Student: The target is a Halobacteria protein of the polyketide cyclase / dehydrase and lipid transport family.

Target sequence: MHNVSVEKVISVPAKHVWTALDEFGHVSEYNPHVATSKIIDGPETGVGATRECVFEDGDRIEEEIIEYSPESNYTVEFIDVGSMPLKRNRVQISVEERGDATAVTMAATFKPKYGFFGTVMAKLMMESRFRKTFEEVLDGLEAYVIADREGNTERV

Starting minibinder: HLSLEEFLKRFYPDYYRFLFPPHPHHSQSVEGLEKDIEELKRQIAEAEAAGGSPENKAKIKKLKAMLKRRQRLLRKFKAVEEEKARNA

Every structure and effect discussed here is predicted, and none is measured. What happens when binder lysine 76, in helix 4, changes to arginine?

Tutor: The variant ranks better and becomes the current lead. Arginine keeps lysine's hydrogen bond to the backbone of target Glu29 and its packing against Ala143, Tyr144 and Ala147, so these contacts don't explain the gain. Elsewhere, binder His25 settles onto the target while binder His26 loses a hydrogen bond.

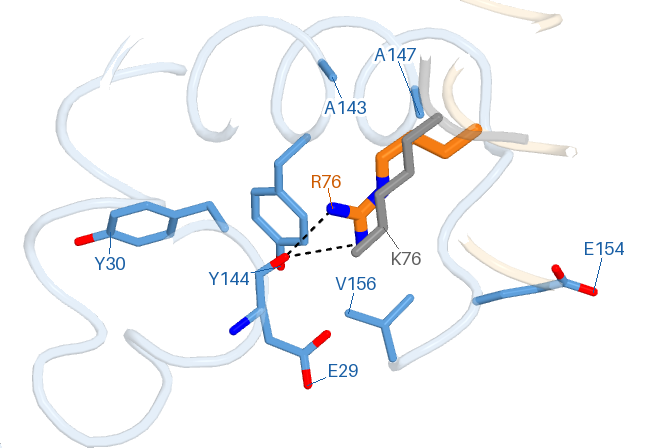
Lysine 76 (gray) to arginine (orange), with target residues in blue, including Glu29, Tyr144 and Ala147. The close-ups each come from a single predicted structure, whose polar contacts are dashed; the text follows the consensus of the predictions, so the two can differ.

Student: What about proline 22 to glycine, in the loop after helix 2?

Tutor: The calculation disfavors it, so proline stays. Neither residue makes a lasting target contact. Glycine may loosen a loop that proline holds in shape.

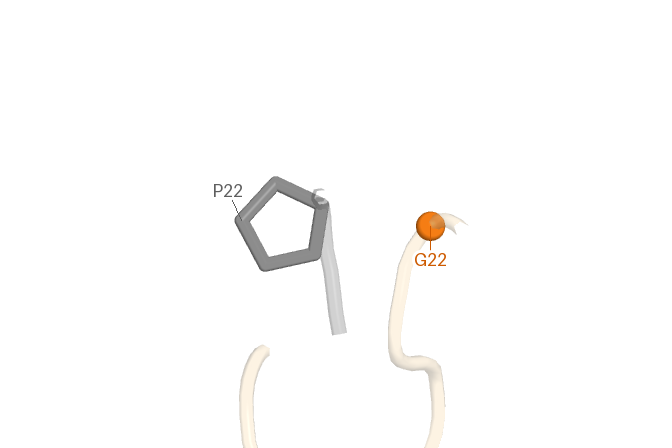
Proline 22 to glycine, with no target residue near enough to show.

Student: And histidine 25 to proline, in the same loop?

Tutor: This is superior by the score and is carried forward. Proline rests on target Pro32 and His33 as histidine does, but gives up Glu136. With no contact gained, the benefit may come from a stiffer loop.

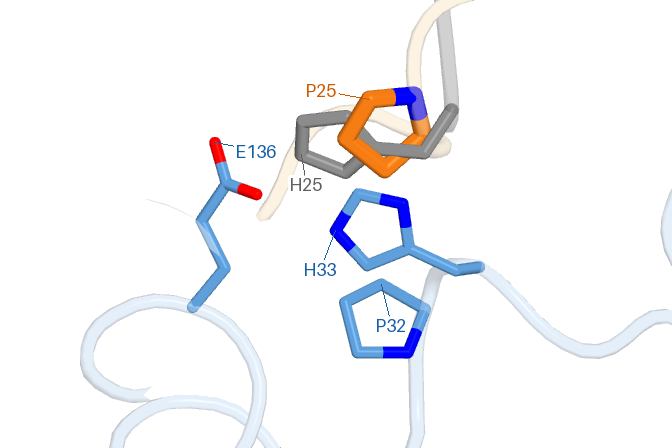
Histidine 25 to proline, beside target Pro32, His33 and Glu136.

Student: Further along that loop, how does glutamine 28 to arginine fare?

Tutor: It ranks far worse and is dropped. Glutamine touches target Pro32 and hydrogen-bonds to the backbone of Glu136 and Gly140. Arginine instead lies against Glu136 and forms a salt bridge with Asp139, apparently a poor exchange for those backbone bonds.

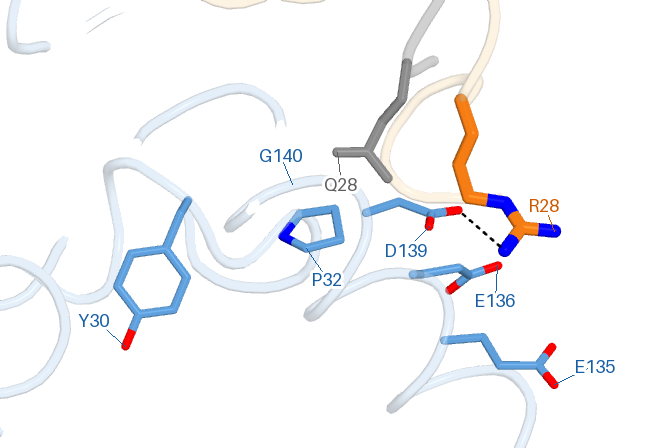
Glutamine 28 to arginine, among target Pro32, Glu136, Asp139 and Gly140.

Student: What does phenylalanine 18 to serine do in helix 2?

Tutor: It ranks about level, and the current lead stands. The ring contacts target Pro85, Met126, Arg129 and Phe130, whereas serine reaches only Pro85. Binder His23 gains hydrogen bonds to target His33 and Asp59, which might offset the loss.

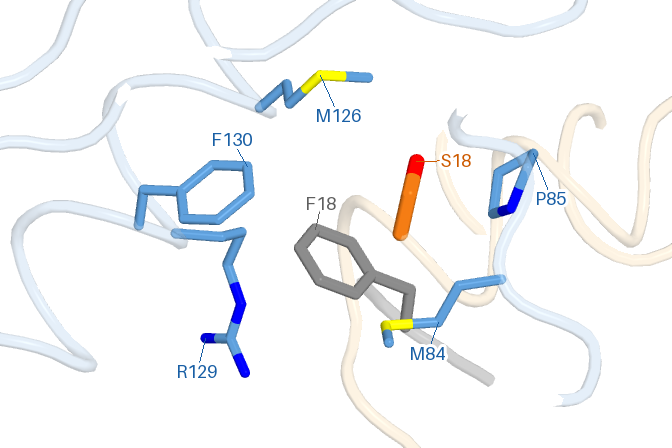
Phenylalanine 18 to serine, facing target Pro85, Met126, Arg129 and Phe130.

Student: Suppose two loop substitutions come together, tyrosine 12 to phenylalanine and proline 24 to glutamate?

Tutor: The calculation has no real preference, so neither is kept. Either ring at position 12 lies against target Tyr114 and Phe117, suggesting the hydroxyl adds little. Position 24 has no stable target partner before or after.

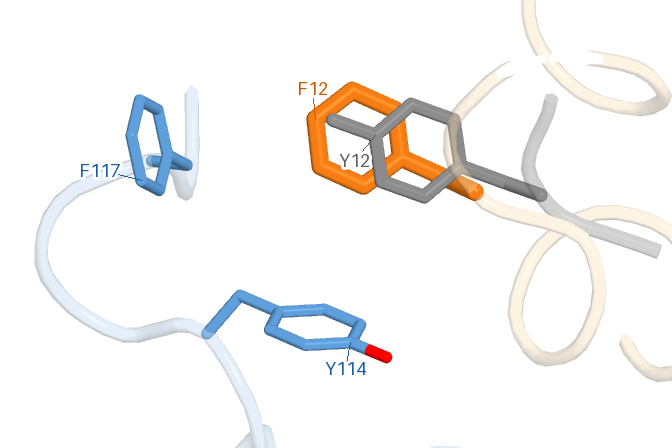
Tyrosine 12 to phenylalanine, beside target Tyr114 and Phe117.

Student: How about leucine 4 to arginine, in helix 1?

Tutor: The ranking hardly moves, and leucine remains. It sits against target Met125, which arginine only grazes, so that hydrophobic contact seems to matter little.

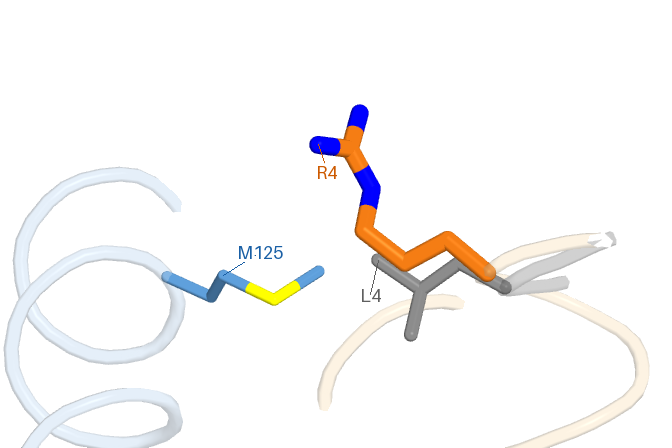
Leucine 4 to arginine, near target Met125.

Student: And aspartate 14 to glutamate, in helix 2?

Tutor: They are comparable by the score, so aspartate stays. Both acids form a salt bridge with target Lys113 and a hydrogen bond with Tyr114. Glutamate loses some packing on Tyr114, at no evident cost.

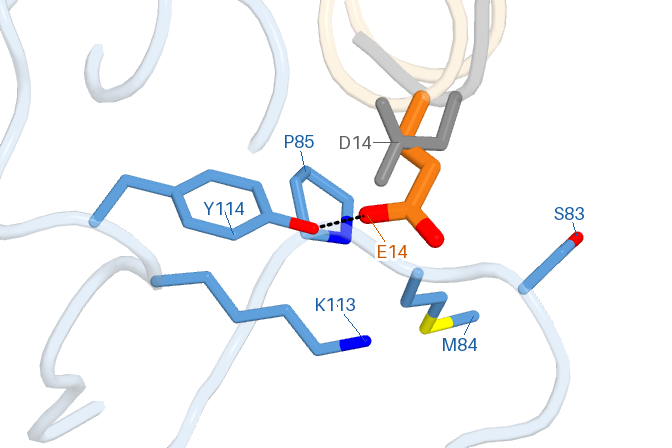
Aspartate 14 to glutamate, with target Lys113 and Tyr114.

Student: What comes of tyrosine 12 to isoleucine?

Tutor: It roughly ties with the current lead and is not adopted. Isoleucine also covers target Tyr114 and Phe117, so a nonaromatic hydrophobic side chain appears sufficient.

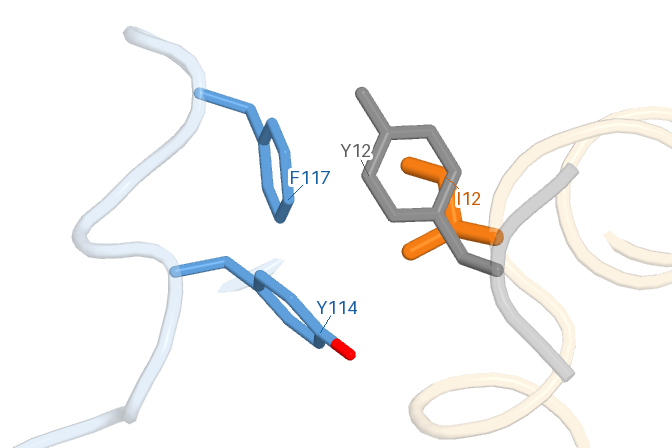
Tyrosine 12 to isoleucine, against target Tyr114 and Phe117.

Student: In helix 4, what about arginine 69 to lysine?

Tutor: The variant is neither favored nor disfavored, and arginine is retained. Lysine preserves the hydrogen bonds to the backbone of target Ser28 and Val34. It loses the Glu56 salt bridge and the packing against Ala35 and Val156, which therefore look dispensable.

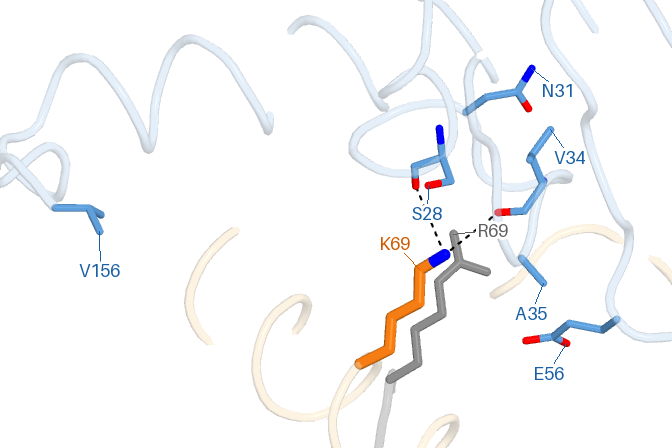
Arginine 69 to lysine, near target Ser28, Val34, Ala35, Glu56 and Val156.

Student: How do histidine 26 to glutamine, in the loop, and alanine 79 to valine, in helix 4, do together?

Tutor: The calculation favors the pair, and both enter the current lead. Histidine simply rests on target Pro32. Glutamine keeps that contact and hydrogen-bonds to the backbone of Pro32 and Val34, while its own backbone also bonds to Pro32. At position 79, alanine just brushes target Asn152, whereas the larger valine leans on Glu150. Either substitution, or both, could account for the gain.

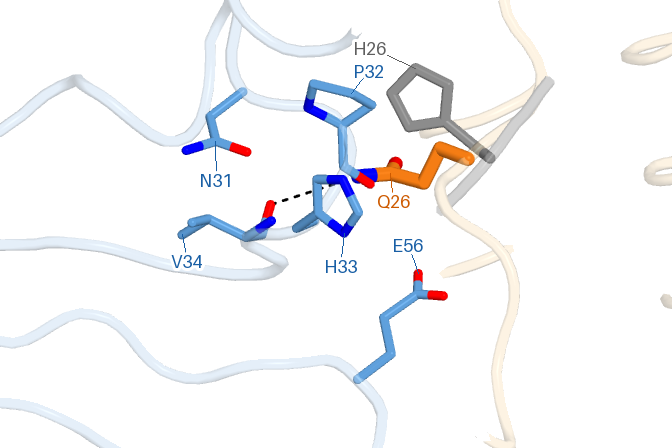
Histidine 26 to glutamine, alongside target Pro32, His33 and Val34.

Student: What about proline 21 to asparagine with proline 22 to glycine?

Tutor: That variant is far inferior by the score, so both loop prolines stay. Binder Pro21 lies against target Arg129, but asparagine finds no steady partner, and glycine only skims target Asp57 and Arg129. Binder Pro25 also loses target Pro32. The loop probably becomes too flexible, though the asparagine's own effect is not isolated.

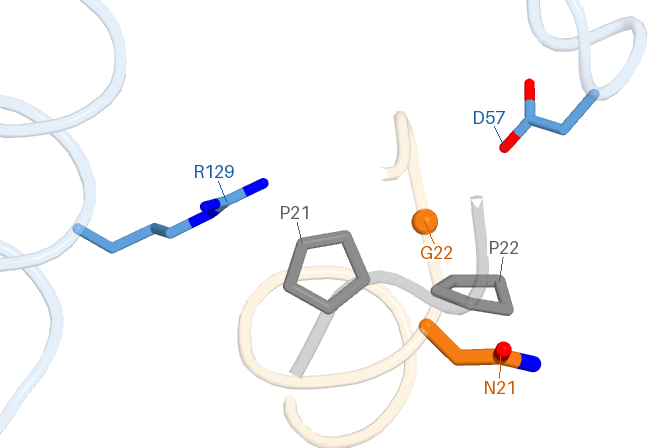
Proline 21 to asparagine and proline 22 to glycine, near target Asp57 and Arg129.

Student: And glutamine 28 to arginine combined with lysine 84 to arginine, in helix 4?

Tutor: The combination ranks worse and is set aside. Binder Arg28 forms salt bridges with target Glu135 and Asp139 but again forfeits glutamine's backbone hydrogen bonds. Binder Arg84 keeps lysine's salt bridge to target Glu142 while approaching the target's similarly charged Lys8. The earlier single substitution points to position 28, although position 84 may contribute.

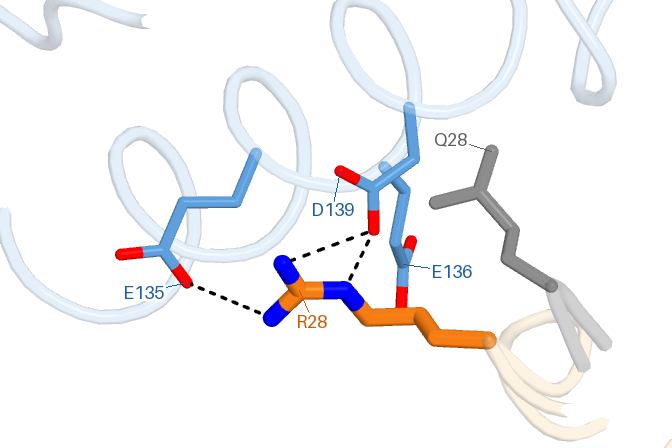
Glutamine 28 to arginine near target Glu135, Glu136 and Asp139, with the old binder overlaid on the new pose.

Student: What does tyrosine 12 to phenylalanine do alone?

Tutor: Its rank is essentially unchanged, leaving tyrosine in place. Both rings contact target Tyr114, Phe116 and Phe117, again suggesting that the hydroxyl is unnecessary.

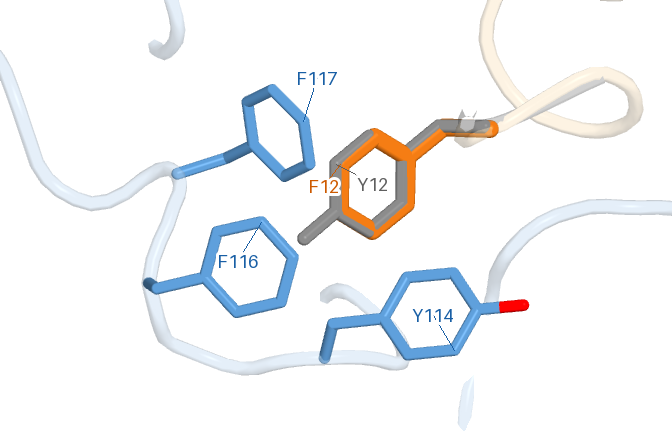
Tyrosine 12 to phenylalanine, with target Tyr114, Phe116 and Phe117.

Student: And leucine 19 to alanine, in helix 2?

Tutor: It is strongly disfavored by the calculation and is discarded. Leucine spans target Met125 and Met126, while alanine reaches only Met125. Binder Leu8 and Tyr15 also lose target Phe117, so leucine's bulk may seat the surrounding hydrophobic patch.

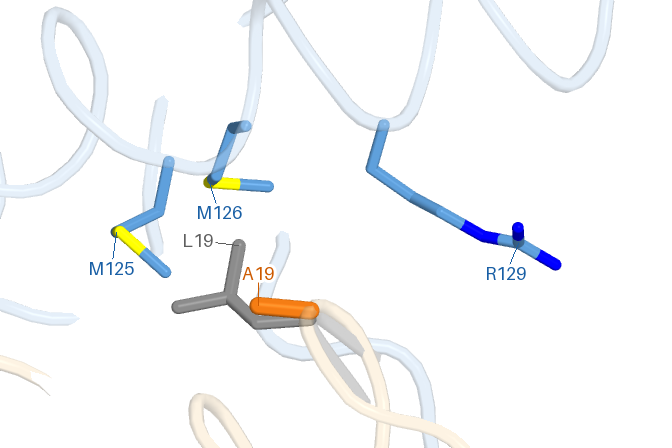
Leucine 19 to alanine, facing target Met125, Met126 and Arg129.

Student: Which design is best overall?

Tutor: The one combining lysine 76 to arginine, histidine 25 to proline, histidine 26 to glutamine and alanine 79 to valine. It ranks far better than the start, and its interface is predicted with confidence.

Final sequence: HLSLEEFLKRFYPDYYRFLFPPHPPQSQSVEGLEKDIEELKRQIAEAEAAGGSPENKAKIKKLKAMLKRRQRLLRRFKVVEEEKARNA

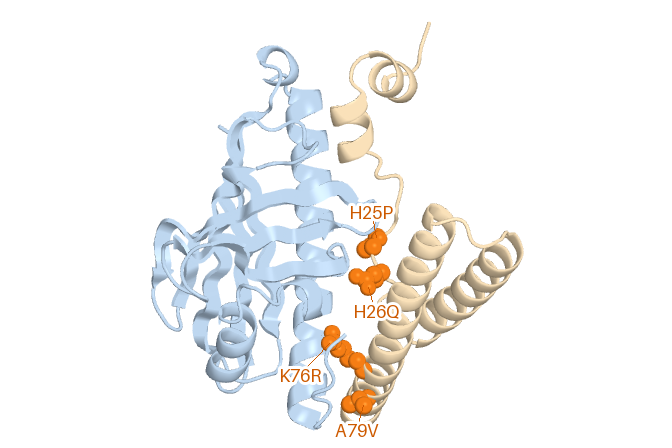
The final complex, with the target pale blue, the binder pale orange and the substituted side chains as orange spheres.

Student: So what does this target want from a binder?

Tutor: The predictions favor a bulky hydrophobic side chain, here leucine, at binder position 19 against target Met125 and Met126. In the following loop they favor prolines at 21, 22 and 25, probably for rigidity, and Gln28, whose amide bonds to the target backbone. Arginine is preferred to lysine at 76, beside target Glu29 and Tyr144, and binder Gln26 and Val79 are favored as a pair.

There is latitude elsewhere in the binder. Position 12 accepts tyrosine, phenylalanine or isoleucine, 14 either acid, and 69 arginine or lysine, and even Arg4 or Ser18 is tolerated. The predictions argue against shrinking Leu19 to alanine, putting glycine at 22 with or without asparagine at 21, and trading the hydrogen bonds of Gln28 for arginine's salt bridges.